Q: A tryptophan sits among the aromatic and basic side chains on the strands of this target, a putative cold shock protein from Piroplasmida. We are examining substitutions in a helical minibinder against that site.

The target sequence is: MTRLNGVCKWFNNKKGYGFITLENGEDVFVHQSEIYADGFRSLHENEKVELEVIMDNNRKKAIHVTGPNGTHVTGTNSHYGRNDNDKFNDGYNRY

The starting binder is: MSIEEKIFKVREKFLKASEGELKDVINEYMDVLDEAIEKRDDYLLKLQIDVGFELADNELLDAIFYQLENSPKVSEEVKEYFRKKGYEYINQ

The predicted pose of the binder on its target:
Amino acid sequence: MTRLNGVCKWFNNKKGYGFITLENGEDVFVHQSEIYADGFRSLHENEKVELEVIMDNNRKKAIHVTGPNGTHVTGTNSHYGRNDNDKFNDGYNRY
Amino acid sequence: MSIEEKIFKVREKFLKASEGELKDVINEYMDVLDEAIEKRDDYLLKLQIDVGFELADNELLDAIFYQLENSPKVSEEVKEYFRKKGYEYINQ
């Protein structure tokens, strides 16, 4: 499968989906289930990602969405992979 | 306000939206779709599909498609309604 580069156009955390703009300018649908994240599966606006695209009923969707070089995405959780916030709980900031 | 009234209200917002506003209007459109899904109201879902194809925005149509396909409360009849209109739209 061909890995593509893209940038998150927008992502709705409550609904669990959004769109990624590919290098060719096309926007492709992404569902949270396809996001490789450490914790809450989300993307933040303008986040750089790598992905693959498949077709379903003539509509594109993103699969296997990662950060650059196959890393976890950054997302909208301010505690990506760590509890370095204030006080005692601060590794886990969820919507 | 009824779901039908909300459908037409968000349609009007979409027609008047600037490019920078489309994300928020799409999300509002999808909130209304989620209400119709919760009601399991095939008539309202088909109405909202018709309005979606009238608006003809690719991001909106993709959002509608995948939400319908992934929702267990949505009948196969409604899913096929979207698929058929989508095929006709692309080939017309």
């Amino acid at each position: 499968m061909t890995r593509l580069n893209g940038v998150c156009k927008w992502f709705n955390n409550k609904k669990g989906y959004g769109f990624i703009t590919l290098e060719n300018g096309e926007d492709v649908f992404v569902h949270q289930s396809e996001i490789y994240a450490d914790g809450f599966r989300s993307l933040h606006e303008n986040e750089k990602v790598e992905l693959e695209v498949i077709m379903d009923n003539n509509r594109k969707k993103a699969i296997h969405v990662t950060g650059p070089n196959g890393t976890h995405v950054t997302g909208t959780n301010s505690h990506y992979g760590r509890n370095d916030n204030d006080k005692f709980n601060d590794g886990y900031n969820r919507y | 306000m009824s779901i039908e009234e909300k459908i037409f209200k968000v349609r009007e917002k979409f027609l008047k939206a600037s490019e920078g506003e489309l994300k928020d209007v799409i999300n509002e459109y999808m909130d209304v779709l989620d209400e119709a899904i919760e009601k399991r109201d095939d008539y309202l879902l088909k109405l909202q599909i018709d309005v979606g194809f009238e608006l003809a925005d690719n991001e909106l149509l993709d959002a509608i498609f995948y939400q319908l396909e992934n929702s267990p409360k949505v009948s196969e009849e409604v899913k096929e309604y979207f698929r058929k209109k989508g095929y006709e739209y692309i080939n017309q």

What is the evidence?

A: Every structure and binding outcome here is computed, with nothing measured. Each step is compared with the baseline, the best design so far.

Q: Does Y66->E, in the binder's fourth helix, strengthen, weaken or preserve binding?

A: It weakens it greatly, by this estimate. Y66 lies against target F29 and K61 and hydrogen-bonds to the backbone of R59 and K60. With glutamate, no reliable complex emerges. Despite the basic neighbors, a charge seems a poor replacement for the ring.

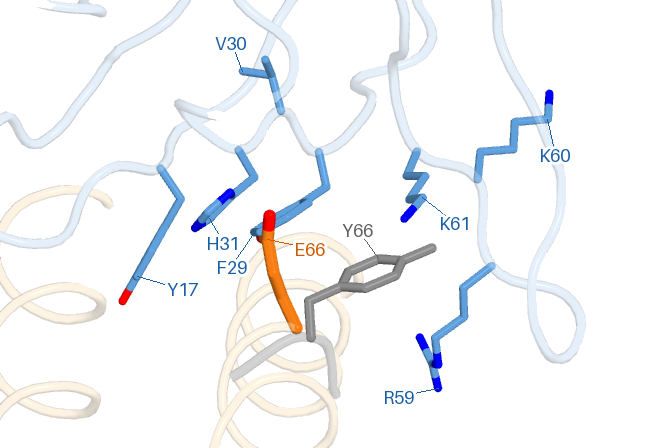
Y66->E overlaid on the earlier pose near target F29, R59, K60 and K61, with the old side chain gray, the new one orange and target residues blue. Here and below, any dashes link polar atoms that lie close in one sampled model; only those that persist from model to model count as bonds in the text.

Q: What would you expect from Y66->F?

A: Probably much stronger binding. Removing the hydroxyl costs the backbone hydrogen bonds, but the ring now contacts target F29, D56, R59, K60 and K61. The spot appears to reward nonpolar packing more than those bonds. F66 joins the baseline.

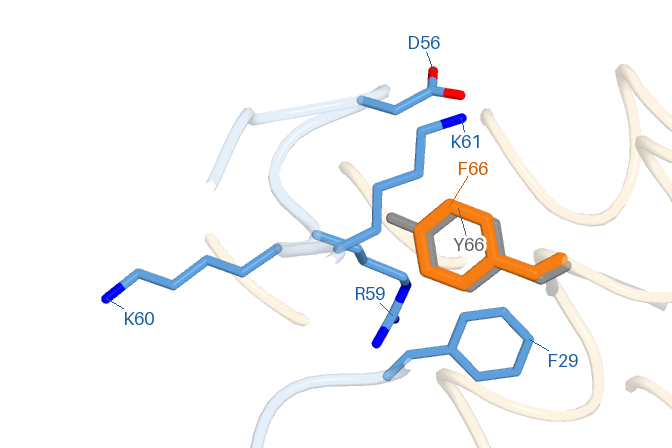
Y66->F with target F29, D56, R59, K60 and K61.

Q: How does the neighboring F65->L variant compare with that baseline?

A: It is predicted to bind far more weakly. F65 rests on target D56, N57 and R59. Leucine keeps the last two, while F66 loses D56 and R59. Although new contacts form elsewhere, a branched side chain may support this loop region less well than a flat ring.

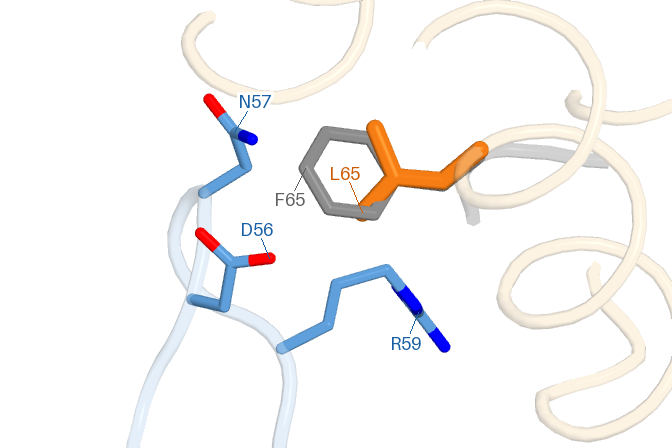
F65->L with target D56, N57 and R59.

Q: What is your estimate for F82->W, in the fifth helix?

A: Binding weakens sharply, by this estimate. F82 touches target R59, whereas tryptophan finds no lasting partner. Across the interface, binder N27 loses its packing on target W10 and N12, so the larger ring may shift how the binder sits.

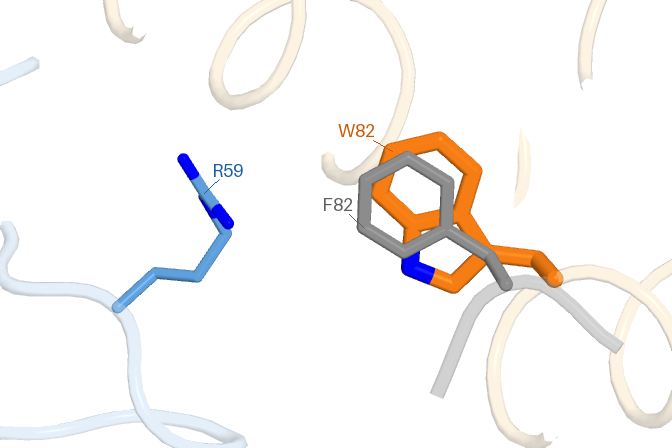
F82->W with target R59.

Q: What should K23->I/F53->D, in the second and third helices, do to binding?

A: Probably weaken it a lot. Isoleucine still meets target W10, as K23 does, but D53 loses the faint contact of F53 with target R59, and binder N27 again loses packing on W10 and N12. Aspartate might disturb the binder's own packing, though neither substitution is tested alone.

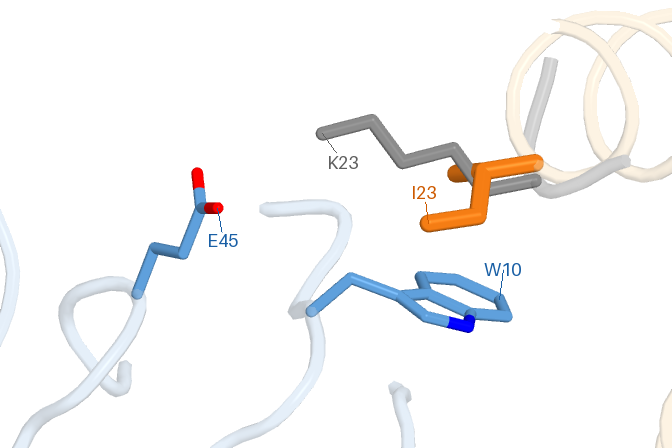
K23->I with target W10 and E45.

Q: How does F53->M/D62->E compare?

A: It binds far more weakly in the model, with no dependable pose. In the baseline, F53 only grazes target R59, while D62, on the fourth helix, forms a salt bridge with it and lies against target F19. Glutamate keeps the charge but may be too long; the methionine could also be responsible.

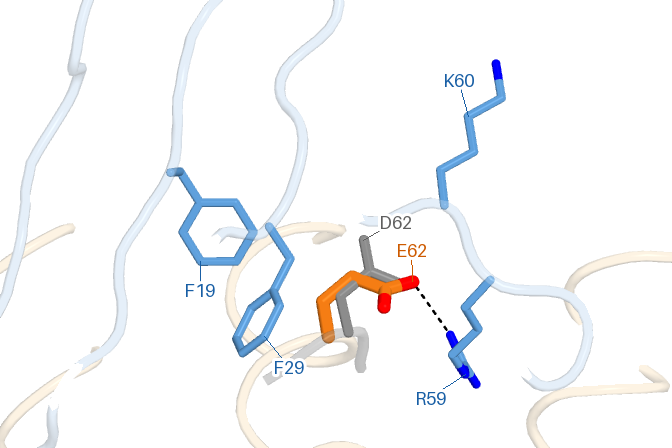
D62->E with target F19, F29, R59 and K60.

Q: Does I90->H, near the binder's end, strengthen, weaken or preserve binding?

A: It roughly preserves it, by this estimate. I90 rests against target N58, and histidine just brushes it, suggesting that this loop contact contributes little. The baseline keeps I90.

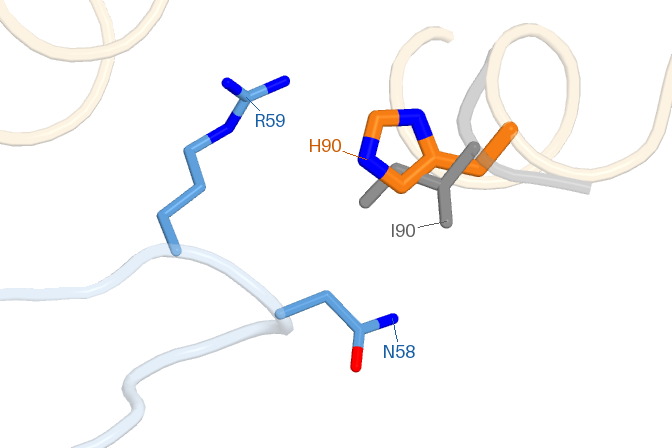
I90->H with target N58 and R59.

Q: What would you expect of F65->N?

A: Probably weaker binding. Asparagine hydrogen-bonds to target D56 and N57 and still touches R59. However, binder F66 loses target D56, and binder E59 loses its hydrogen bond to target W10. The new bonds apparently do not make up for the ring.

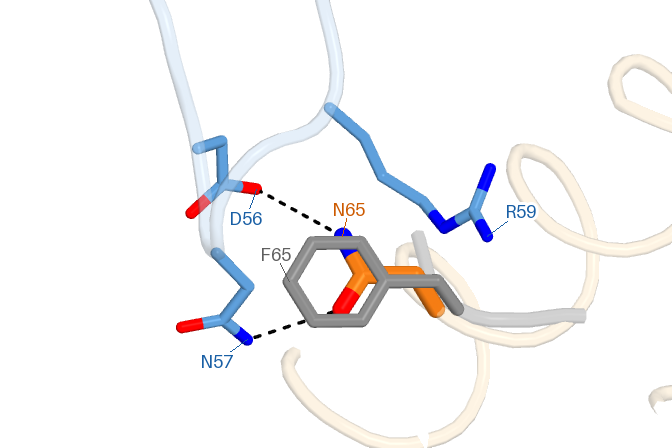
F65->N with target D56, N57 and R59.

Q: How does D62->V compare with the baseline?

A: Predicted binding is far weaker, and no convincing pose forms. Valine might suit the nonpolar surface of target F19, but it cannot replace the aspartate's salt bridge to target R59, which is plausibly an anchor.

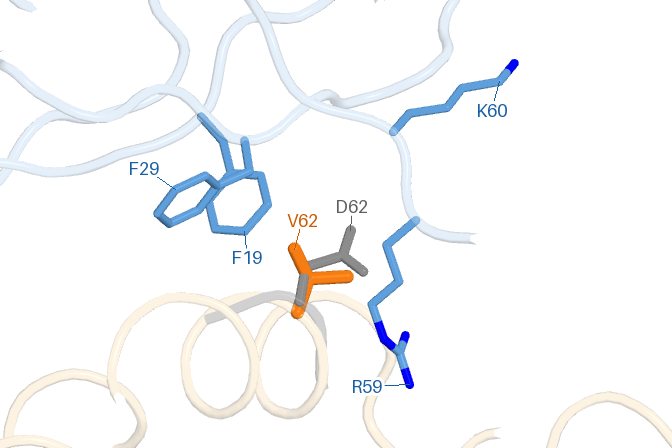
D62->V with target F19, F29, R59 and K60.

Q: What is your estimate for E59->L/D62->S, both on the fourth helix?

A: Binding weakens greatly, by this estimate, leaving no reliable pose. Binder E59 forms a salt bridge with target K9, hydrogen-bonds to W10 and touches F19, while sitting near the like-charged D27. Leucine can make neither polar link, and serine lacks the charge that pairs D62 with target R59. Either loss could matter.

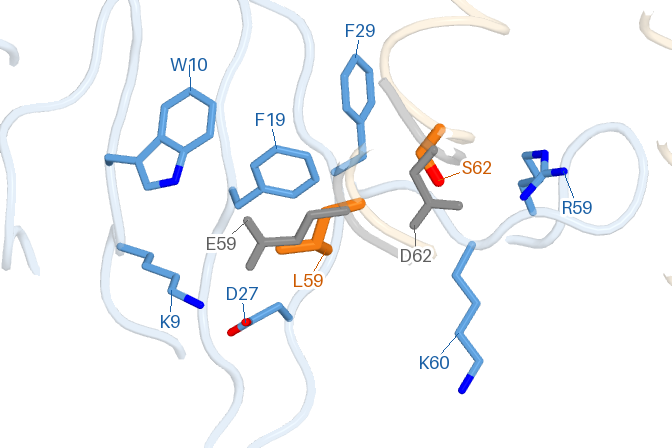
E59->L/D62->S with target K9, W10, F19, D27 and R59.

Q: What should E59->K do?

A: Probably weaken binding severely. Lysine could complement target D27, but it also brings positive charge toward target K9 and cannot accept a hydrogen bond. With no trustworthy pose, these remain possible explanations.

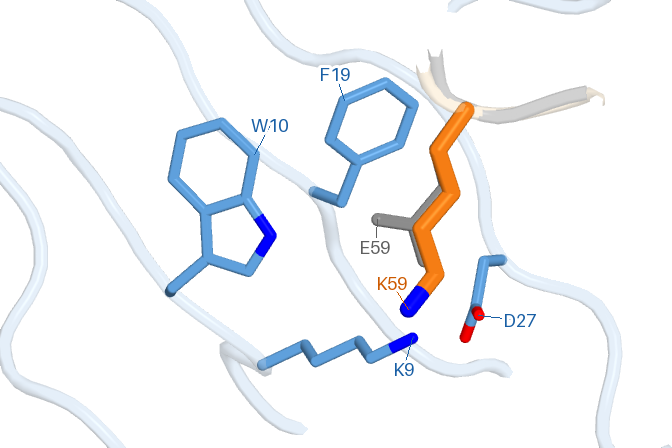
E59->K overlaid on the earlier pose, with target K9, W10, F19 and D27.

Q: How does L61->R/Y87->H, in the fourth and fifth helices, compare?

A: It is modelled as binding far more weakly. L61 skims target R59, and arginine puts a like charge beside it. H87 gains just a faint touch on target N58, where Y87 has no steady contact, and binder N27 loses target W10. Repulsion is plausible, but the substitutions cannot be separated.

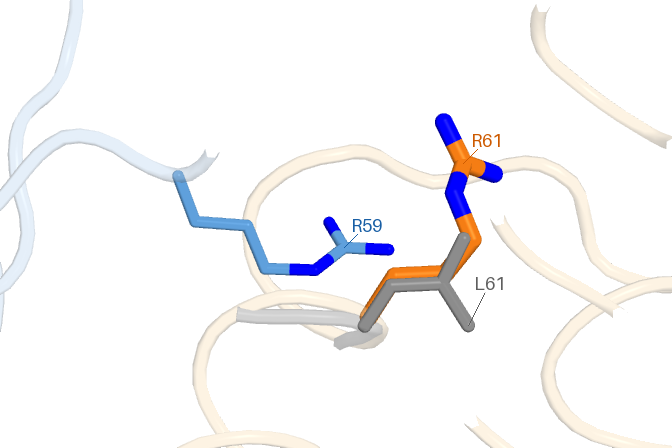
L61->R with target R59.

Q: Does E59->Q strengthen, weaken or preserve binding?

A: It strengthens it, by this estimate. Glutamine gives up the salt bridge to target K9 but keeps the W10 hydrogen bond and F19 contact, and adds a hydrogen bond to D27. An amide both donates and accepts, so it seems to turn a repulsive neighbor into a partner, without the charge that lysine brings near K9. Q59 is carried forward.

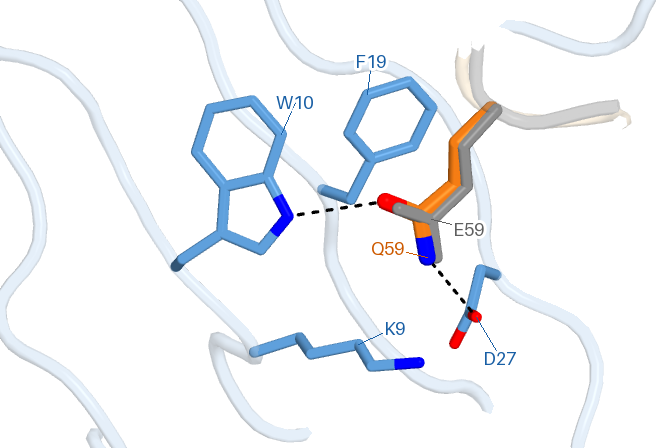
E59->Q with target K9, W10, F19 and D27.

Q: What would you expect from Q67->F/F82->L?

A: Probably stronger binding. Q67, on the fourth helix, has no stable target contact, whereas F67 lies against target Y17 and H31. Binder N27 also gains a hydrogen bond to Y17. L82 gives up target R59, and binder F65, F66 and R83 shed some contacts around that loop. Added aromatic packing may outweigh these losses, though neither substitution is isolated. Both enter the baseline.

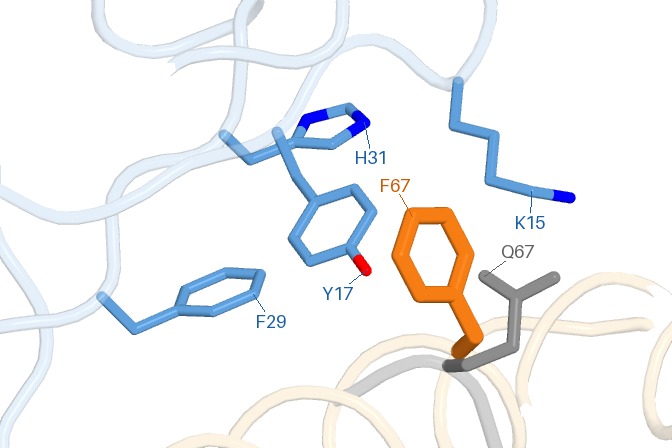
Q67->F with target K15, Y17, F29 and H31.

Q: How does K23->P compare?

A: It is predicted to bind about as the baseline does. Proline rests on target W10 just as lysine does, and binder N27 adds packing on target Y17. The lysine's charge therefore looks dispensable, but K23 stays.

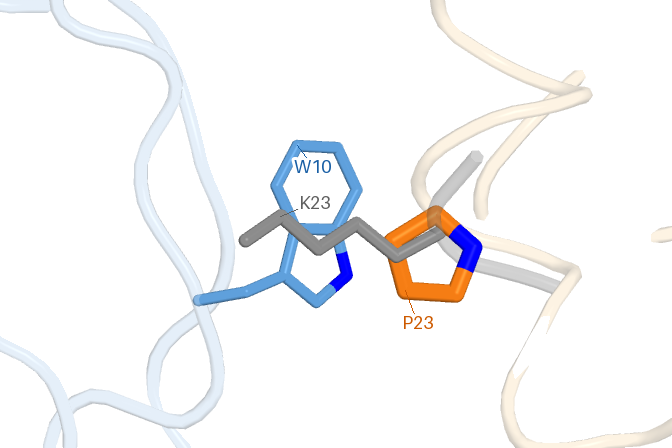
K23->P with target W10.

Q: What is your estimate for F65->Y?

A: Binding is about preserved, by this estimate. Both rings contact target N57 and R59, and the hydroxyl finds no new partner. Together with the leucine and asparagine results, this suggests the ring is what matters. F65 stays.

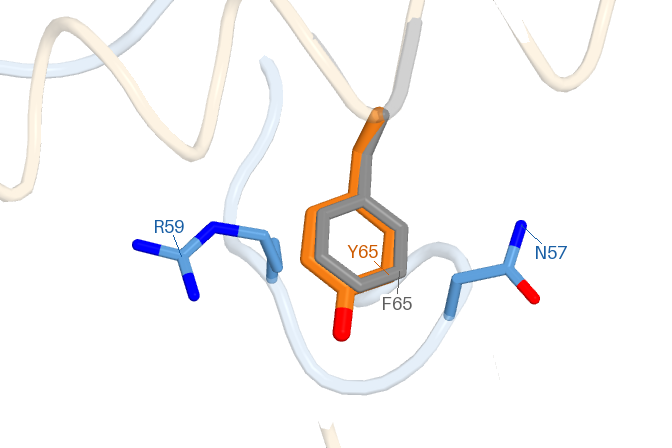
F65->Y with target N57 and R59.

Q: Which design comes out best overall?

A: The one carrying E59->Q/Y66->F/Q67->F/F82->L, which has a confidently modelled interface and is predicted to bind far better than the start.

Its sequence is: MSIEEKIFKVREKFLKASEGELKDVINEYMDVLDEAIEKRDDYLLKLQIDVGFELADNQLLDAIFFFLENSPKVSEEVKEYLRKKGYEYINQ

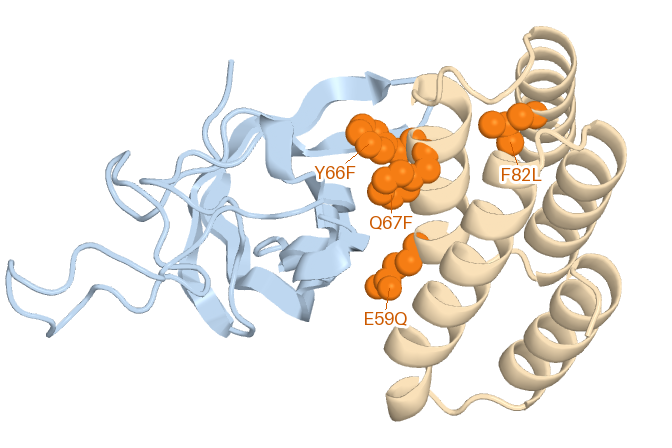
The final complex, with the target pale blue, the binder pale orange and side chains that differ from the start as orange spheres.

Q: What does this target want from a binder?

A: The predictions favor a fourth helix that combines aromatic packing with well-matched polar groups. Binder position 59 suits a neutral amide linking target W10 and D27. Position 62 suits aspartate, paired with target R59 and lying over F19 and F29. Position 65 wants a ring, phenylalanine or tyrosine, against target N57 and R59. Position 66 favors phenylalanine, which ends up on target F29 and H31. Phenylalanine at 67 reaches target Y17 and H31, though its benefit is seen only alongside L82.

On the second helix, binder N27 hydrogen-bonds to target N12 and Y17, while M30, D31 and D34 gather around target K15; none is varied, so their importance is inferred from contacts. Binder positions 23 and 90 tolerate proline and histidine, respectively.

The predictions disfavor lysine at binder position 59, valine at 62, leucine or asparagine at 65, glutamate at 66 and tryptophan at 82. Paired substitutions also suggest caution about changing F53 or placing an arginine beside target R59.